# Shaping a minibinder against a bacterial S23 ribosomal protein

The binder covers a largely helical surface of a bacterial S23 ribosomal protein, where aromatic and aliphatic side chains lie among charged ones. Every structure and outcome here is computed, and nothing has been measured.

Target sequence: MVDYRNYTVWKKAHALVLDIYKTTRNLPSEEKFNLISQMNRAALSVPTNIVEGCGRETQKEFLRFLHISSGSAFELEYLILVCRDLKFIDIETSEELMRQIAEIKRMLFSLIQKIKSDL

Starting binder, 66 residues: DDERARLLEVAKEMIDELRRRKESGESTRAERQALLQALFGLIRALAKGDYETARRYAADFERRAS

Computed backbone of the complex, before any changes:
């Protein structure tokens, strides 16, 4: 069992959740409530699957949860693109969130490759 | 992946349709919400690599938009 707090990717994913919540709380239209719900869920899924994987007994199970986390990062990335393209958030906000997601995706990829190499 | 790329392009068309309906005023809020749900289903299915489910959501969007 691995302590999730030792992973920089978890720390950044946790910070991203807070930034997403702040962004979705400020969305001004009730027409956006479905998008808000989906963004919050996808954002929370990234760090929670890292934590869940760290609690597993095997590296294969750890990998399974890291793949779920990676898929959630992709989903969140696309939802932010939807927000930008529908003009629900400004370009500066979308670019900052996209930068954070890209970093998290790269870190997840590196972690997955490292664990695969240890199998 | 050609299938993933094709479905991502479909998703962009769905976004454009949603923007058009809001700008035209020819749709209700409930109708646009249903269309958004189909779009989100497609995006979630794509995140999982489930192209069968993604195609079903794209078809659902098209039916609701017709």

Initially, the binder's first helix lies against target Phe74, Tyr78, Val82 and Asp85. Its second runs from target Glu30 and Glu31, past Asn34 and Leu35, to Gly71 and Glu75. Each candidate mutates the reference, the best binder so far, and is compared with it.

## Candidate 1

Q: What does Arg29 to Asp, in the second helix, do?

A: The modelled interaction is about the same, so the reference stays. Arginine packs against target Glu30 and Glu31, whereas aspartate puts a like charge near Glu31. Binder Gln33 gains a hydrogen bond to that residue's backbone, perhaps compensating.

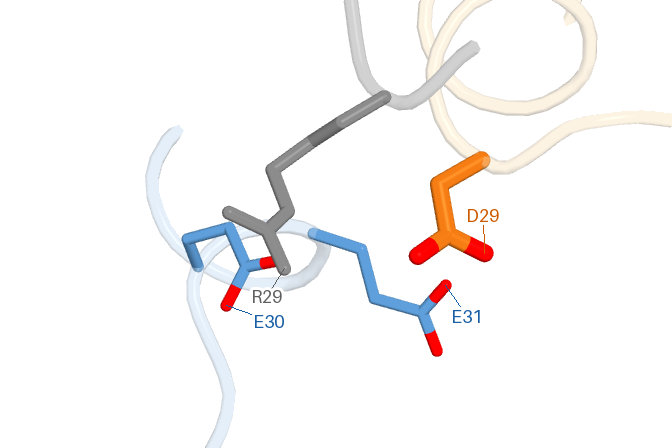
Arg29 to Asp near Glu30 and Glu31, with the old side chain gray, the new one orange and target residues blue. Only one of the repeated predictions is pictured each time, with dashes for its possible hydrogen bonds; a bond that most other predictions lack is treated as absent in the text.

## Candidate 2

Q: How do Arg19 to Ala, Arg32 to Lys and Arg44 to Met fare together?

A: The modelled interaction gets weaker, and no reliable placement emerges. In the reference, Arg19 grazes target Asp85 and Leu86, Arg32 has no lasting contact, and Arg44 forms a salt bridge with target Glu75. Methionine cannot form that bridge, but blame cannot be assigned individually.

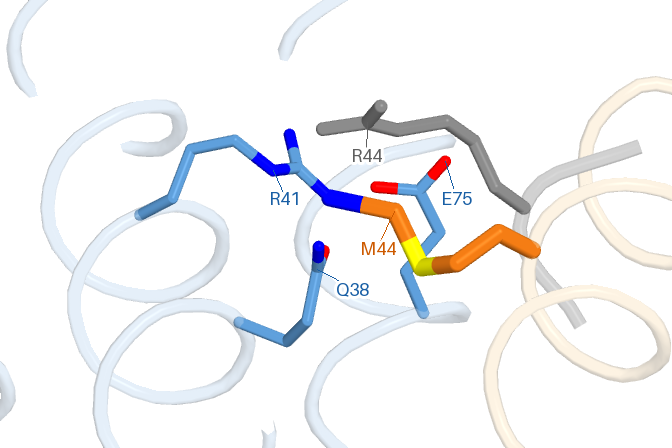
Arg44 to Met with target Gln38, Arg41 and Glu75.

## Candidate 3

Q: What follows from Lys22 to Tyr, in the first helix?

A: A much stronger modelled interaction makes this the reference. Lysine has no stable partner, while tyrosine packs against target Glu31 and Phe88, plausibly because its broad ring covers exposed surface. Binder Gln33 also gains a hydrogen bond to the target's Glu31 backbone.

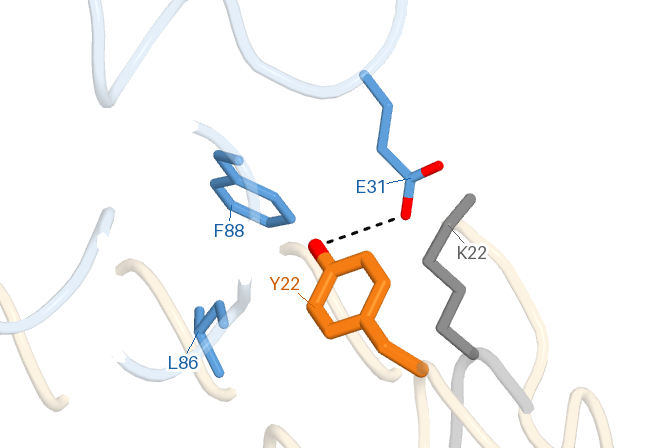
Lys22 to Tyr with target Glu31, Leu86 and Phe88.

## Candidate 4

Q: What about Ala11 to Glu, in the first helix?

A: The modelled interaction gets far weaker. Glutamate keeps alanine's packing on target Tyr78 and adds a hydrogen bond, but binder Arg4 and Leu8 lose their aromatic packing. New contacts appear toward target Leu86, suggesting that the larger, charged side chain shifts the helix.

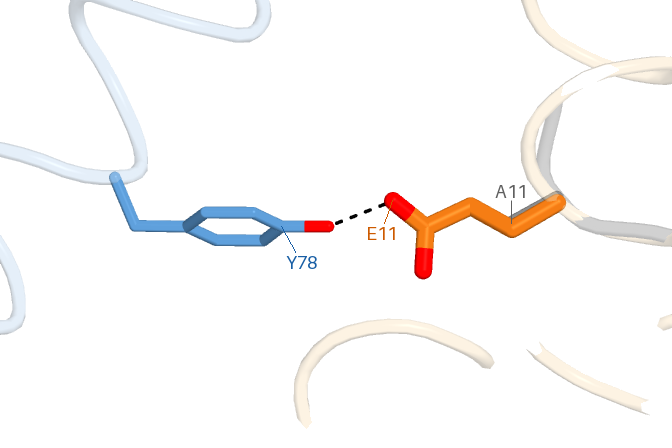
Ala11 to Glu beside target Tyr78, with the old binder overlaid on the new pose.

## Candidate 5

Q: How does Lys12 to Val, in the same helix, compare?

A: It greatly weakens the modelled interaction. Lysine only brushes target Tyr78, and valine makes no lasting contact, which hardly explains the drop. Valine's poor fit to helices may contribute.

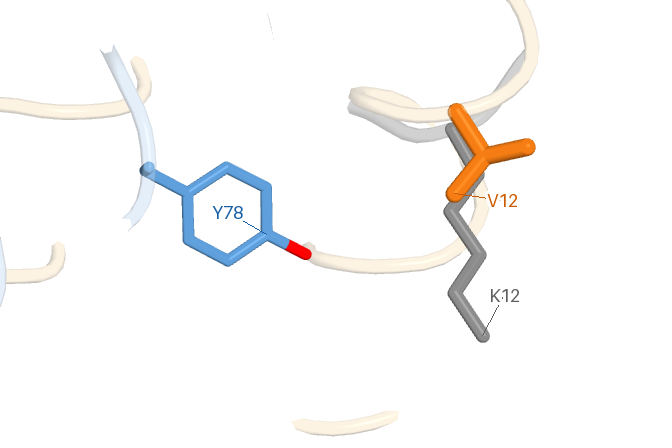
Lys12 to Val near target Tyr78.

## Candidate 6

Q: What happens with Gln33 to Phe, Gln37 to Glu and Leu46 to Phe?

A: Together they leave the modelled interaction much weaker. Binder position 33 trades hydrogen bonds with target Glu31 and Asn34 for packing on Asn34, which position 37 still only grazes. Position 46 keeps target Phe74, but binder Arg4 and Leu8 lose it. Either loss could matter.

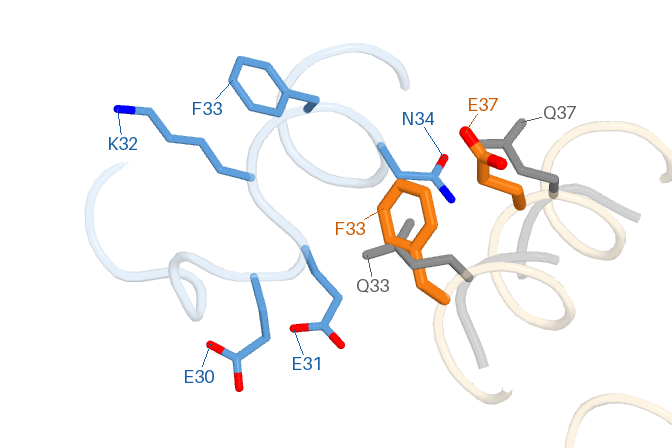
Gln33 to Phe and Gln37 to Glu beside target Glu30 through Asn34.

## Candidate 7

Q: Where does Tyr22 to Asp lead?

A: The modelled interaction weakens sharply, with no dependable pose. Short, charged aspartate probably cannot replace the ring's packing on target Glu31 and Phe88, and may repel the glutamate.

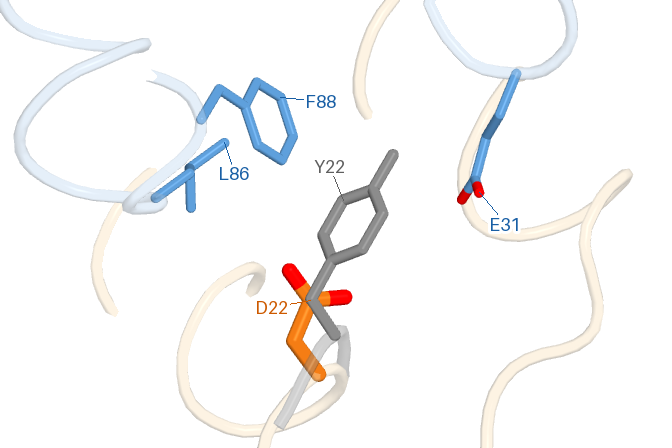
Tyr22 to Asp with target Glu31, Leu86 and Phe88.

## Candidate 8

Q: What does Leu8 to Tyr, in the first helix, change?

A: The result is a far weaker modelled interaction. Leucine packs against target Phe74 and Tyr78; tyrosine keeps only Tyr78. Binder Leu46 and Ala47 also lose Phe74, suggesting that the ring is too bulky here.

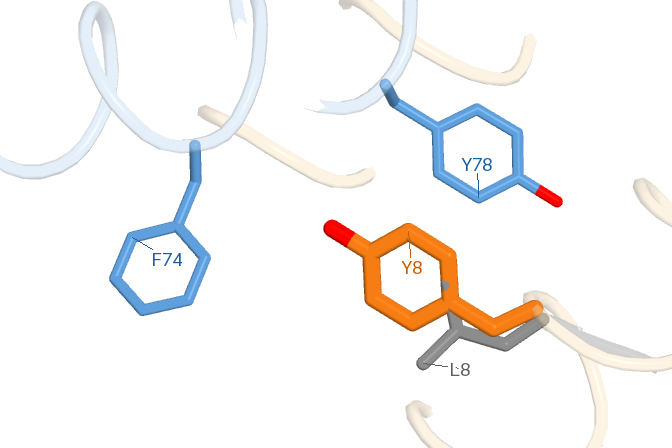
Leu8 to Tyr with target Phe74 and Tyr78.

## Candidate 9

Q: And Tyr22 to His?

A: The modelled interaction gets much weaker. Histidine keeps target Phe88 and picks up Leu86, but loses Glu31. Its smaller, more polar ring may cover this patch less well.

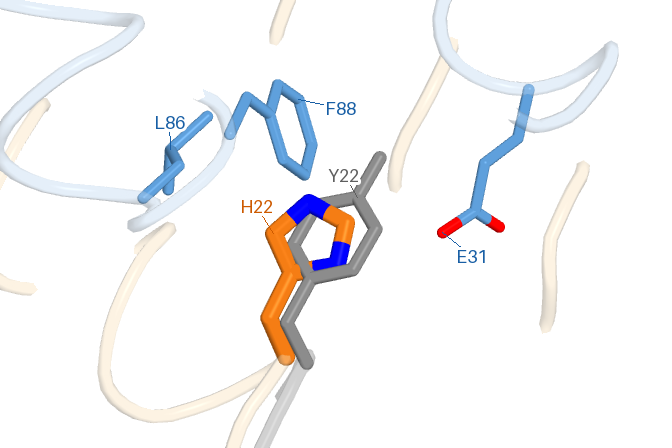
Tyr22 to His with target Glu31, Leu86 and Phe88.

## Candidate 10

Q: How do Ile43 to Val, Leu46 to Tyr and Ala47 to Arg fare?

A: They greatly weaken the modelled interaction, leaving the pose uncertain. In the reference, Ile43 packs on target Glu75 and Tyr78, while Leu46 and Ala47 meet target Phe74. Shrinking one side chain and enlarging the others may spoil that fit, though no mutation is isolated.

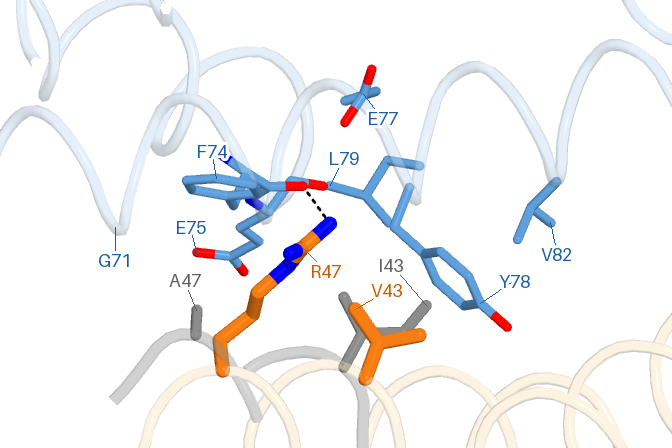
Ala47 to Arg and Ile43 to Val near target Gly71, Phe74, Glu75 and Tyr78.

## Candidate 11

Q: What comes of Leu36 to Met, in the second helix?

A: The modelled interaction gets stronger, and this becomes the reference. Leucine scarcely reaches target Leu86, whereas longer, flexible methionine packs against it. That apparently outweighs binder Leu8 losing target Phe74.

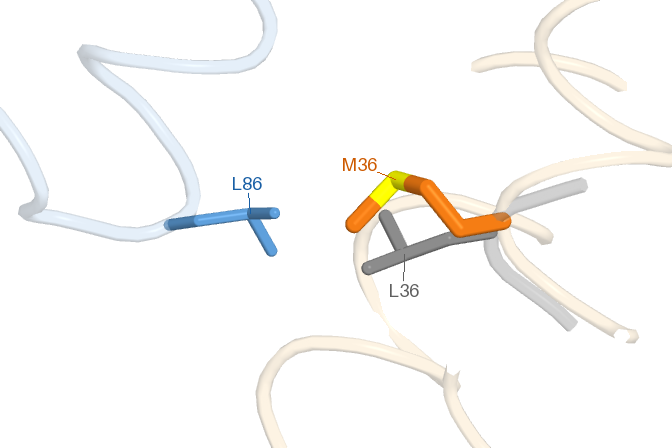
Leu36 to Met beside target Leu86.

## Candidate 12

Q: What do Tyr22 to Glu and Glu23 to Arg do together?

A: A much weaker modelled interaction follows. Tyrosine's packing on target Phe88 and glutamate's glancing contact with target Lys87 both vanish, and binder Arg19 approaches the like-charged Lys87. Losing the ring is a likely contributor, given the other substitutions there.

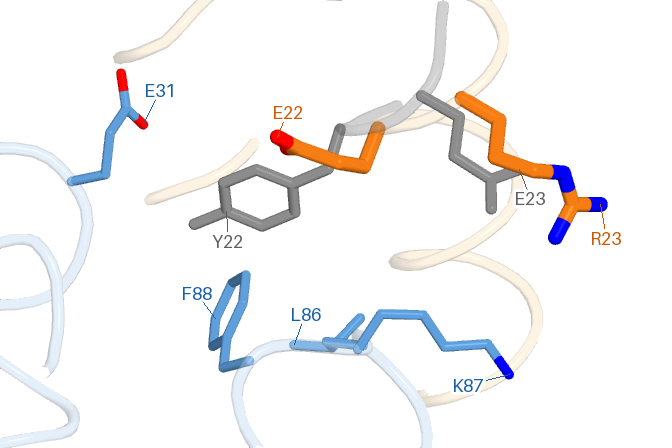
Tyr22 to Glu and Glu23 to Arg with target Glu31, Leu86, Lys87 and Phe88.

## Candidate 13

Q: How does Arg4 to Ile, early in the first helix, compare?

A: The modelled interaction is weaker. Arginine packs against target Phe74, while isoleucine finds no stable contact. Reach may count for more than hydrophobicity here.

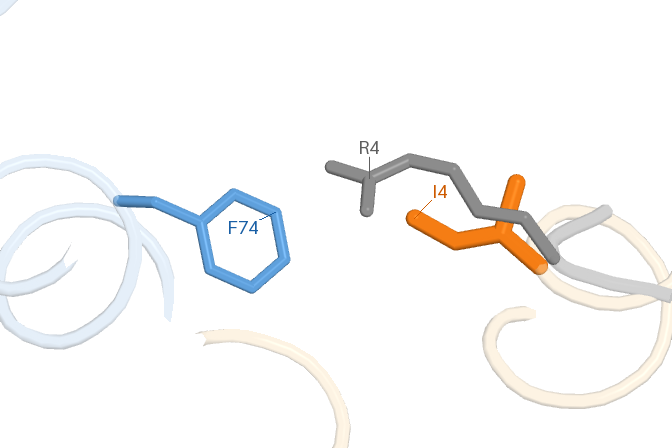
Arg4 to Ile near target Phe74.

## Candidate 14

Q: What about Leu39 to Ile, in the second helix?

A: It makes the modelled interaction far weaker. Leucine's packing on target Val82 dwindles to a graze, and binder Met36 loses target Leu86, although other contacts appear. Branching nearer the backbone probably fits this spot poorly.

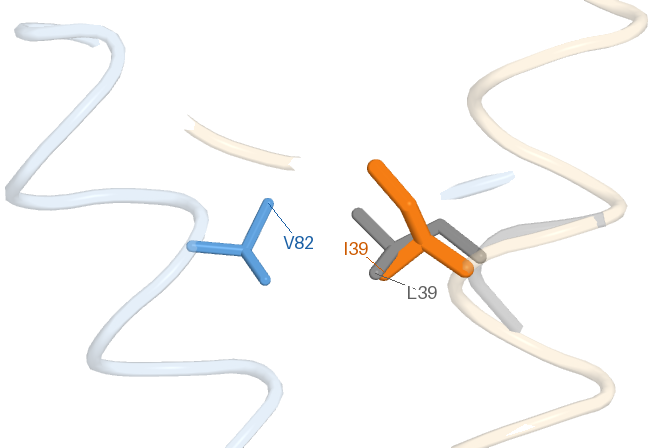
Leu39 to Ile beside target Val82.

## Candidate 15

Q: What follows from Gln37 to Asn and Phe40 to Leu?

A: The modelled interaction gets stronger, so both are kept. Position 37 still grazes target Asn34; position 40 retains target Asn34, Leu35 and Gln38 but loses Leu79. Binder Tyr22 gains hydrogen bonds to target Glu30 and Glu31, and binder Arg32 forms a salt bridge with Glu30. The smaller side chains may allow this reseating, which costs contacts including binder Arg44's salt bridge.

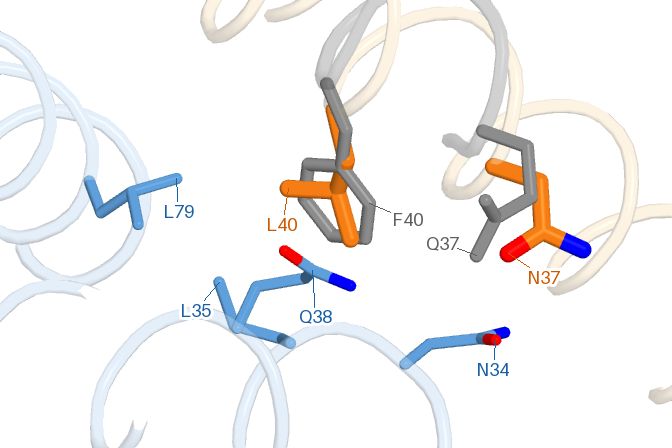
Phe40 to Leu and Gln37 to Asn with target Asn34, Leu35, Gln38 and Leu79.

## Candidate 16

Q: What does Leu18 to Phe, in the first helix, do?

A: It weakens the modelled interaction. Phenylalanine keeps leucine's packing on target Leu86 and adds target Phe33, but binder Tyr22 loses its hydrogen bonds to target Glu30 and Glu31. The extra bulk may disturb that polar arrangement.

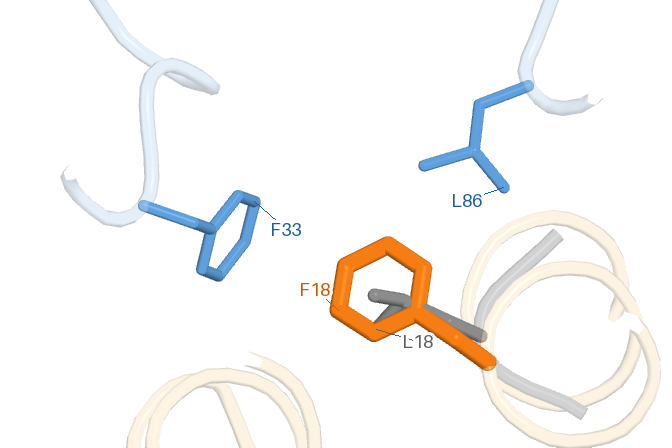
Leu18 to Phe with target Phe33 and Leu86.

## Candidate 17

Q: How do Arg29 to Lys, Arg44 to His and Lys48 to Phe fare?

A: The modelled interaction is essentially unchanged, and the reference stands. Position 29 still packs on target Glu30. His44 sheds the like-charge contact with target Arg41 and hydrogen-bonds to target Glu75, while Phe48 newly reaches target Ile68 and Gly71. Binder Gln33 loses much of its hydrogen bonding, possibly cancelling these gains.

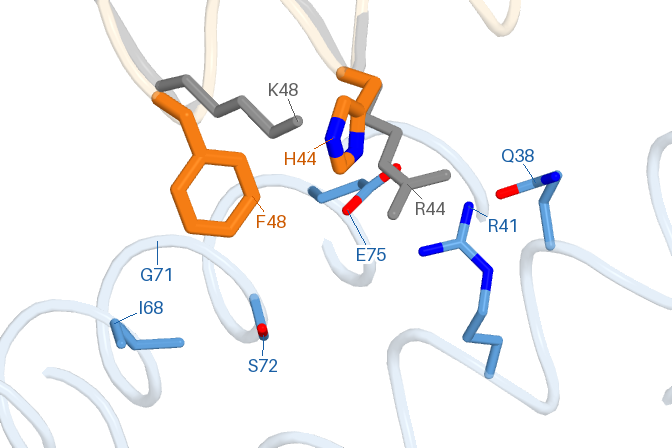
Arg44 to His and Lys48 to Phe near target Arg41, Ile68, Gly71 and Glu75.

## Candidate 18

Q: What happens with Ala11 to Ser, Ile15 to Leu and Arg29 to Ser?

A: A stronger modelled interaction carries all three forward. Ser11 adds a hydrogen bond to its packing on target Tyr78, without glutamate's bulk or charge. Position 15 trades target Tyr78 for Leu86 while keeping Val82 and Asp85, and position 29 now only brushes target Glu30. Binder Leu8 regains target Phe74. No single mutation can claim the credit.

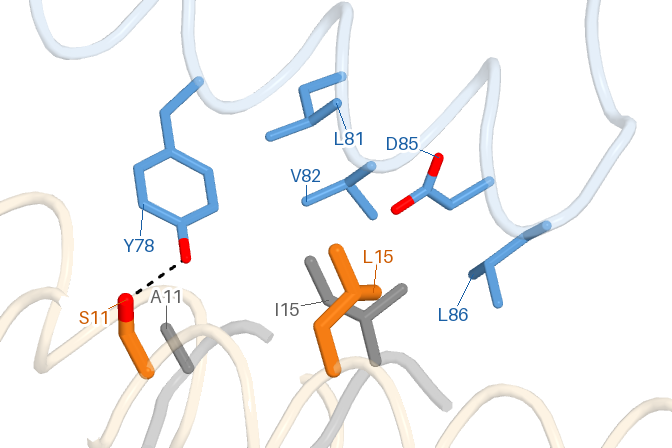
Ile15 to Leu and Ala11 to Ser with target Tyr78, Val82, Asp85 and Leu86.

## What the predictions favor

Candidate 18 is the best overall, with a confidently placed interface and a modelled interaction far stronger than the starting binder's.

Its sequence: DDERARLLEVSKEMLDELRRRYESGESTSAERQALMNALLGLIRALAKGDYETARRYAADFERRAS

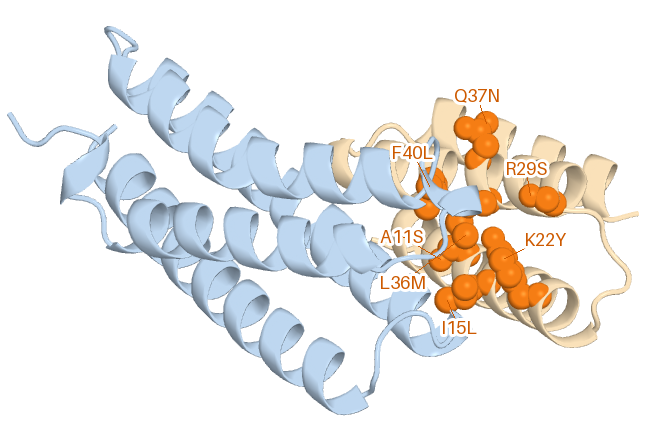
The complete final complex, with the target pale blue, the binder pale orange and side chains changed from the start as orange spheres.

Around target Phe74 and Tyr78, the predictions favor binder Leu8, Ile43, Leu46 and Ala47, with small, uncharged alanine or serine at position 11. Target Leu35, Val82 and Leu86 suit aliphatic side chains, supplied by binder Leu15, Met36 and Leu40. Tyrosine is the clear preference at binder position 22, where it packs on target Phe88 and hydrogen-bonds to Glu31. The polar edge at target Glu30, Glu31 and Asn34 pairs with binder Arg32 and Gln33, while binder position 29 appears tolerant.

Within the binder, the predictions argue against aromatic bulk at positions 8 and 18, glutamate at 11, acids or histidine at 22, and valine or isoleucine in place of Arg4, Lys12 or Leu39.